Student: What is the target, and where does the binder sit?

Tutor: It is a glyoxalase/fosfomycin resistance/dioxygenase domain-containing protein from a Chloroflexia bacterium. A nanobody is modelled against a site of strands, loops and short helices that mixes hydrophobic and charged side chains. All structures and outcomes here come from prediction rather than measurement, so real binding may differ.

Student: The target sequence is: MKQFHHIGLPAENQETPIDGEFWVEGGKLWLTNPDHHPQRVEWLRYAPGHDRDPRFRDHPHICYEVDDIHTAVEGKTIVRPIGDMGDPPFALAAFTGEDGILVEYIQVTGKRRWFDAPLEG

The starting nanobody, numbered sequentially along its chain, is: EVKLVESGGGLVQPGGSLRLSCAASGSDFKFSGMGWYRQTPGKQRDLVADITASRNPYYGDSVKGRFTISRDNTKNTVYLQMNSLKPEDTAVYYCYGFPYLSPEYWGQGTQVTVSS

This is the structural model for those sequences.
Amino acid sequence: MKQFHHIGLPAENQETPIDGEFWVEGGKLWLTNPDHHPQRVEWLRYAPGHDRDPRFRDHPHICYEVDDIHTAVEGKTIVRPIGDMGDPPFALAAFTGEDGILVEYIQVTGKRRWFDAPLEG
Amino acid sequence: EVKLVESGGGLVQPGGSLRLSCAASGSDFKFSGMGWYRQTPGKQRDLVADITASRNPYYGDSVKGRFTISRDNTKNTVYLQMNSLKPEDTAVYYCYGFPYLSPEYWGQGTQVTVSS
């Protein structure tokens, strides 16, 4: 299974908080929940002075939810290897470069569906 | 200050074994993934293996079946067991770790030399 999940967009205004944004400590950024956006946009706003990775900060990405992330990335150019999403983890994620586009694959591994969901086991 | 410290490199004969370790310290976050790249002179770094905190491993084709990656979550340490070493495995091995959506952190590298 491969299902469109969200479009990740760097916020144009990196200084102004976005309604519903959630802090992600590992990445030093705020992000929003695509479930609450009519076009399924995940906005990304990086902390001041945090210009560490232009691959993610400067480019939109298209994210697909998949059943098997190892199969999804097979044979593709890996931009970011498979890693955990969230703490505690709720999904696996990887980033590929496909036709000049940054693509994310996620495989949900628990009941929590996004960073802002309650931490119920 | 985030630091990654490799150990366990050295000189070994073909067919031998080495175990590399990489300990991460100073982070106020958990790494989404940790692992190893290697580099020979004049070439780009190659992904050797990596592993998530939930212990999902990945191996490059040239090491699959010979190398095993593992992780001790209580020590934030990753290990690379390298068996059946070949001269082609000679390289500087770099530990790396990455948070979600941020740049990798890199160790200083440890030399592995496989020769008669």

What happens to affinity when F98E is introduced into the binder's CDR3?

Tutor: Predicted affinity falls sharply. F98 rests against the target's R80, P81 and G83, and with glutamate the binder has no reliable placement. Losing that ring's packing may cost more than a charge near R80 repays.

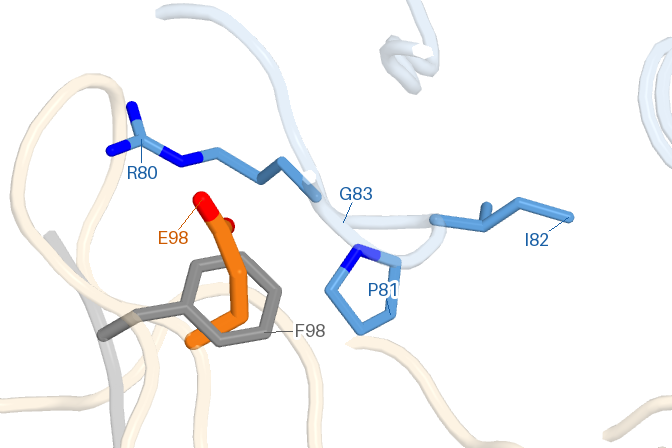
F98E beside target R80, P81, I82 and G83, with the old side chain gray, the new one orange and the target's residues blue. In every panel, a dashed line is a polar contact in that particular model; the discussion ignores those that don't recur across predictions.

Student: Would you keep or drop Y100V with Y105I, both in CDR3?

Tutor: Drop it; predicted binding suffers badly. Y100 lies against the target's M85 and F115 and hydrogen bonds to its E104, while Y105 has no lasting contact. The variant finds no convincing fit. Valine lacks tyrosine's reach and hydroxyl, a likely cause, though the substitutions come together.

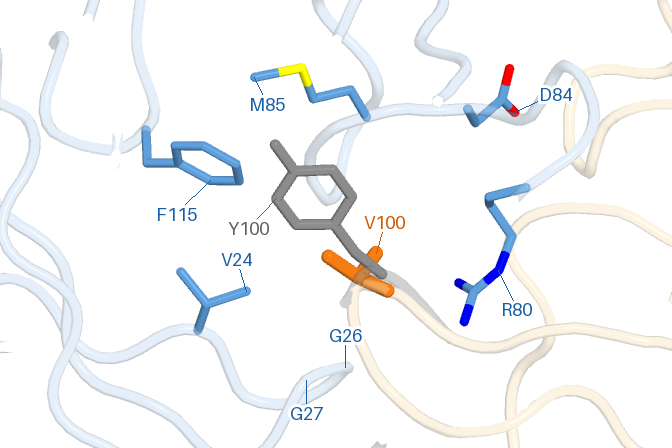
Y100V with target residues including G26, R80, M85 and F115.

Student: Would you expect E104R, in the binder's CDR3, to help it engage?

Tutor: No, it should hinder engagement severely. The glutamate forms a salt bridge with target R55, despite lying near the acidic D53. With arginine, no dependable complex emerges, plausibly because attraction to R55 becomes repulsion.

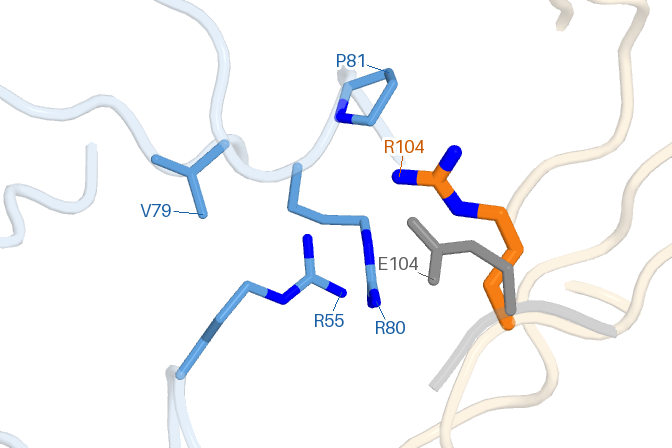
E104R laid onto the earlier pose, with target R55, V79, R80 and P81.

Student: Is the variant with K30H in CDR1, plus D50F and T52N in CDR2, a stronger binder?

Tutor: No, it is predicted to be much weaker. K30 pairs with target D87, D50 grazes P81 and I82, and T52 sits against I82 and G83. Afterwards the binder's position is uncertain. Lost charge pairing, added bulk or poorer packing could each be responsible.

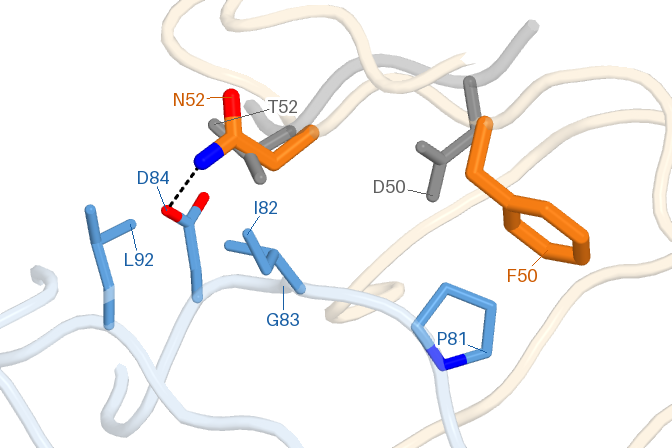
T52N and D50F near target P81, I82, G83, D84 and L92.

Student: In what direction, if any, would S54T in CDR2 move binding?

Tutor: Upward, in the model. Threonine keeps serine's backbone and side-chain hydrogen bonds to target D84 and adds packing on P89, probably through its extra methyl. Elsewhere the binder gains contacts with H70 and P81 and loses some with G26. S54T enters the working design.

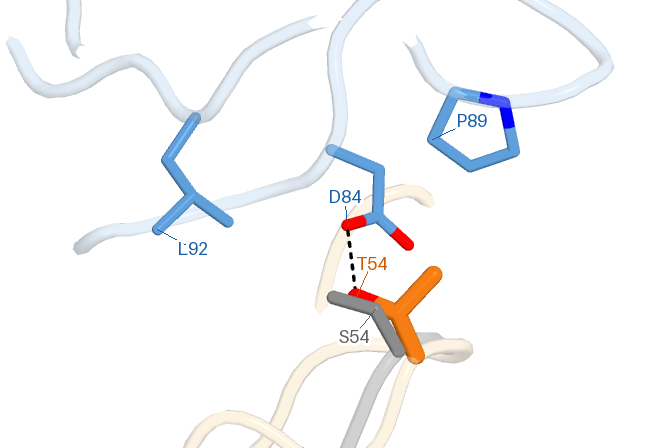
S54T beside target D84, P89 and L92.

Student: What does N56T, also in CDR2, do to affinity?

Tutor: Computed affinity drops steeply. N56 hydrogen bonds to target H70 and leans on L92, whereas threonine holds neither here. The binder shifts, and its K30 and S32 lose contacts with target D87, G83 and D84. The damage may reflect that wider movement more than one missing bond.

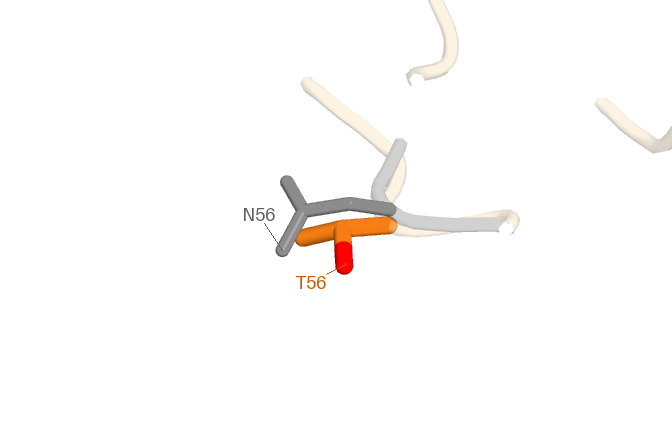
N56T with the old binder laid onto the new pose, where no target residue is close enough to draw.

Student: Keep or drop S102G in CDR3?

Tutor: Keep it; predicted binding improves, so it joins the working design. The backbone hydrogen bond to target R80 survives without a side chain. Binder Y100 trades contacts with V24, G26 and G27 for A93, while binder F29 and P99 regain G26. Glycine's flexibility may let the loop settle better.

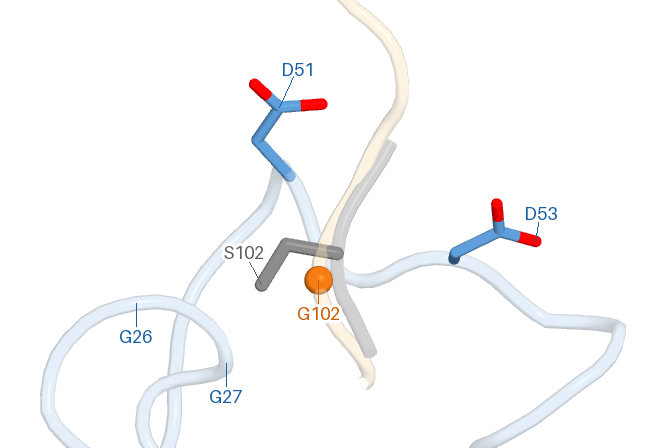
S102G near target G26, G27, D51 and D53.

Student: Should D28E in CDR1, together with F98L, help engagement?

Tutor: No, it should hinder it greatly. Binder D28 pairs with target K28 and lies near the like-charged E25, while F98 covers R80, P81 and G83. The variant has no trustworthy pose. Leucine may replace the flat ring poorly, but D28E could share the blame.

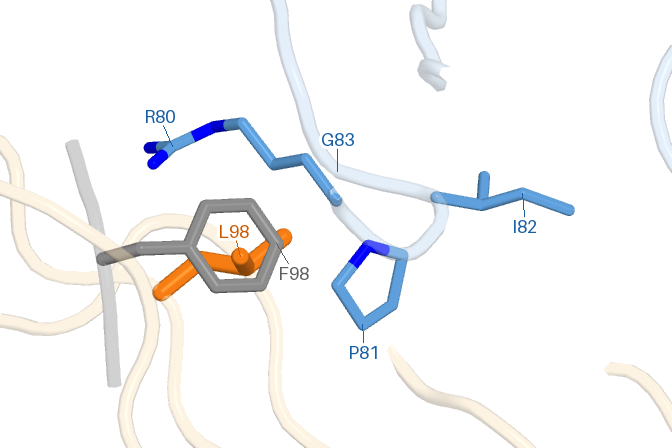
F98L beside target R80, P81, I82 and G83.

Student: Does F29H in CDR1, with Y100I and G102Y, make a stronger binder?

Tutor: No, a far weaker one by prediction. F29 touches target G26, G102 bonds to R80, and Y100 nestles among M85, A93, F95 and F115 while bonding to target E104. No settled arrangement remains. Losing Y100 and crowding position 102 are both plausible causes, and F29H cannot be excluded.

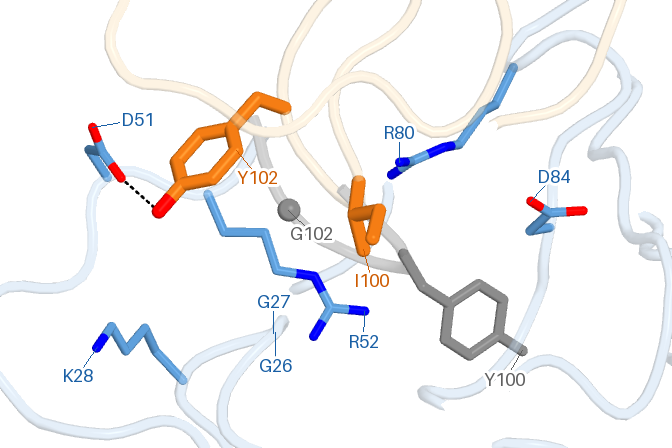
Y100I and G102Y with target residues including G26, G27, D51, R52 and R80.

Student: Which way would A53R with P57T, both in CDR2, move binding?

Tutor: Upward, as modelled, and both enter the working design. Arginine keeps alanine's backbone bond to target D84, adds a salt bridge with D87 and lies against P89. Position 57 only brushes H70 before and after. A positive charge suits this acidic loop, but neither substitution can be credited alone.

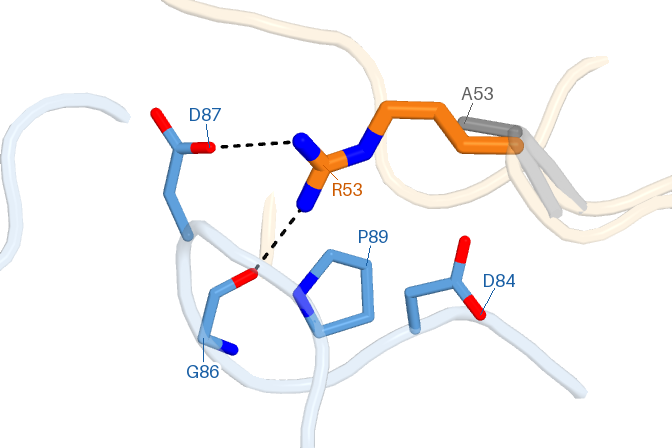
A53R beside target D84, G86, D87 and P89.

Student: What happens to affinity with G33A in CDR1, plus F98D and P99F in CDR3?

Tutor: Predicted affinity rises, and the working design takes all three. D98 exchanges the ring's packing for a salt bridge with target R80. F99 retains proline's G26 contact and backbone bond to R80. A33 lightly meets P81 and I82 as well as the G83 that glycine skims. Binder L47 and D50 also gain packing on I78 and P81.

Student: How does that square with F98E?

Tutor: The ring is evidently dispensable in this setting. The shorter aspartate may fit better, or the other changes may compensate; these steps cannot separate the two.

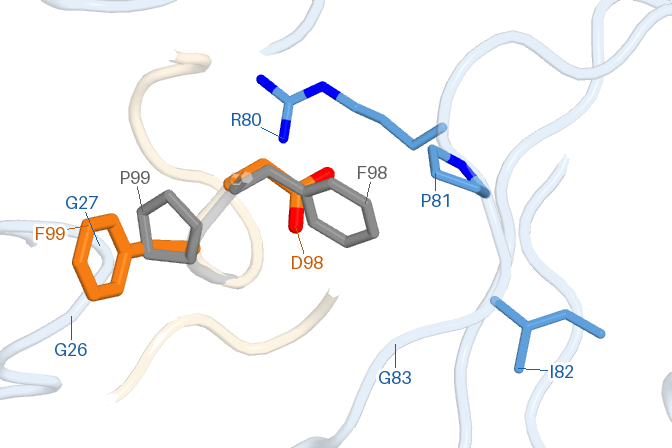
F98D and P99F with target G26, G27, R80, P81, I82 and G83.

Student: Would you keep Y58M in CDR2?

Tutor: Either way; predicted binding hardly shifts, so the working design retains tyrosine. Both side chains rest on target I78 and I82, suggesting that hydrophobic bulk is enough there, although binder L47 and L101 each lose a contact.

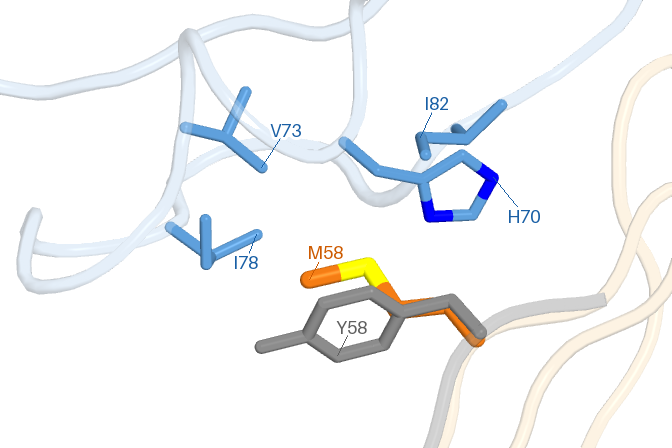
Y58M near target H70, V73, I78 and I82.

Student: Would you expect R53S to help?

Tutor: No, predicted engagement seems unaffected, and arginine stays. Serine gives up the contacts with target G86, D87 and P89, but keeps the backbone bond to D84 and adds a side-chain bond to it. Binder T54 loses its own backbone bond there. The salt bridge therefore looks optional.

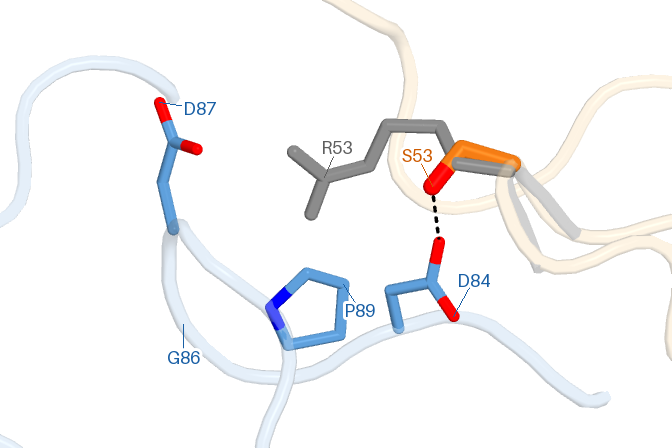
R53S beside target D84, G86, D87 and P89.

Student: Is the variant with F31L in CDR1 and N56T stronger?

Tutor: No, it should bind about as well, and neither is carried forward. Position 31 has no persistent contact either way. T56 loses the bond to target H70 but this time stays against L92. Intervening substitutions, or F31L, may make threonine tolerable, so its earlier penalty appears to depend on context.

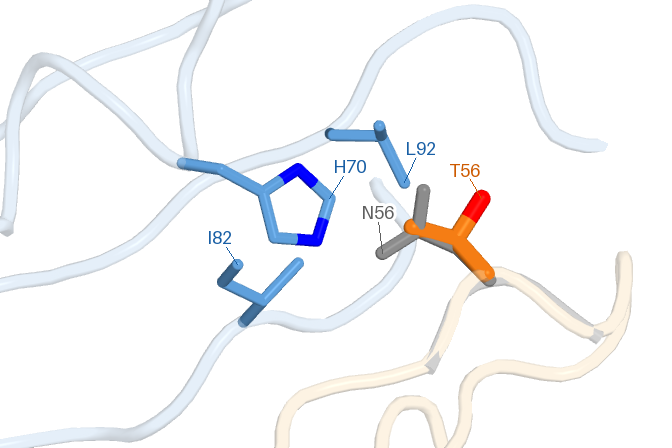
N56T, from the variant with F31L, near target H70, I82 and L92.

Student: Where would N56E move binding?

Tutor: It stays put in the prediction, and asparagine remains. Glutamate preserves the hydrogen bond to target H70 and the L92 contact, and also presses against H70. Binder T54 loses its backbone bond to D84, perhaps offsetting any gain.

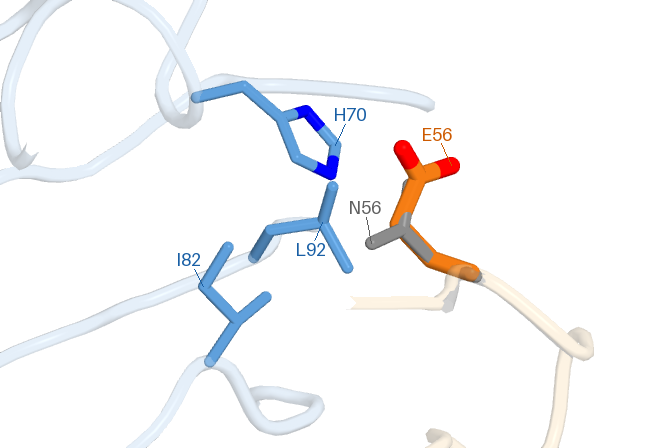
N56E beside target H70, I82 and L92.

Student: What does T54N do to affinity?

Tutor: Computed affinity holds steady, and threonine stays. T54 bonds to target D84 and sits against P89, whereas asparagine only skims both. The contacts don't explain why that costs so little.

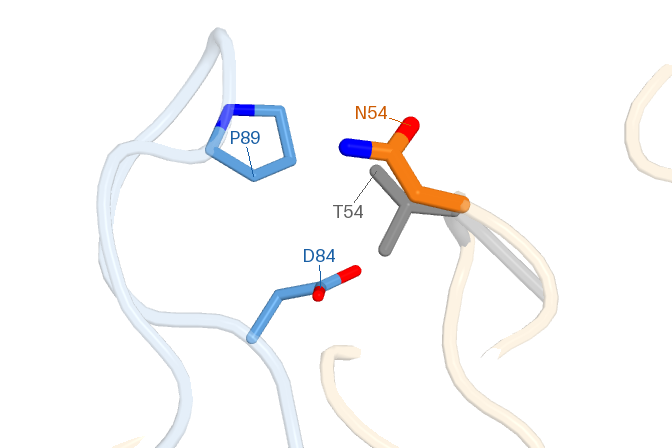
T54N beside target D84 and P89.

Student: Keep or drop A33F?

Tutor: Drop it; predicted binding suffers heavily. Alanine lightly touches target P81, I82 and G83. Phenylalanine packs against P81, but binder D50 loses that contact and Y58 loses I78 and I82. The ring probably wedges its neighbours away from the target.

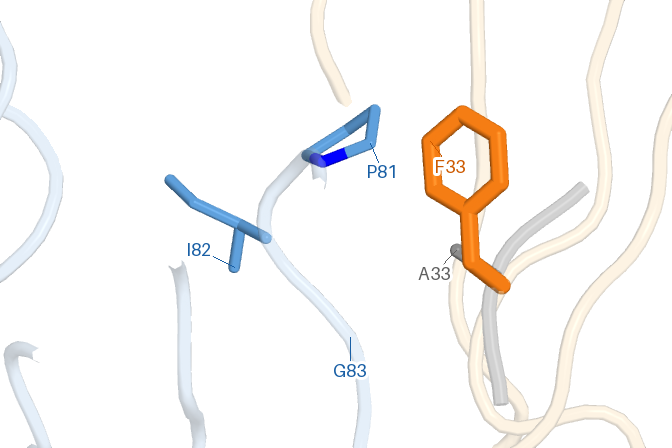
A33F beside target P81, I82 and G83.

Student: Which design comes out best overall?

Tutor: The one carrying G33A, A53R, S54T, P57T, F98D, P99F and S102G. It is predicted to bind far better than the start, with a confidently modelled interface.

Its sequence is: EVKLVESGGGLVQPGGSLRLSCAASGSDFKFSAMGWYRQTPGKQRDLVADITRTRNTYYGDSVKGRFTISRDNTKNTVYLQMNSLKPEDTAVYYCYGDFYLGPEYWGQGTQVTVSS

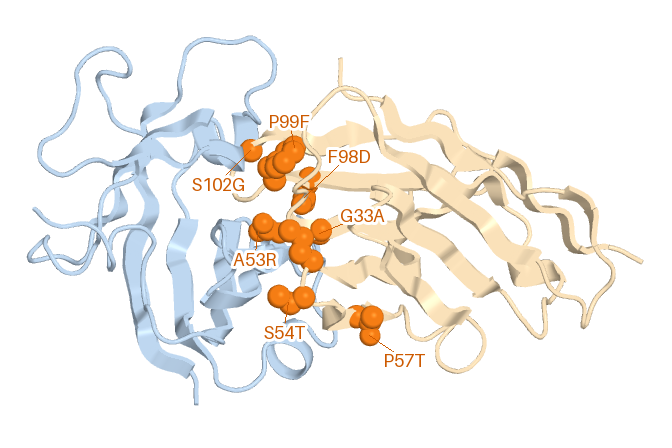
The whole final complex, with the target pale blue, the binder pale orange and side chains that differ from the start as orange spheres.

Student: So what does this target want from a binder?

Tutor: The predictions favor a close fit along the target's I78 to P89. Its D84 takes hydrogen bonds from binder S32, R53 and T54, its D87 pairs with K30, and its I78 and I82 suit a hydrophobic side chain at binder position 58. Acidic side chains at binder 98 and 104 meet target R80 and R55. Binder Y100 and L101 fill the hydrophobic region around target F95, with Y100 also bonding to target E104.

They also favor small residues at binder 33 and 102, while 53, 54 and 56 accept some polar alternatives in the improved design. Avoid a bulky ring at 33 and a positive charge at 104. Be wary of replacing Y100, though it changes only alongside other substitutions, and of assuming that a result at 56 or 98 transfers between designs.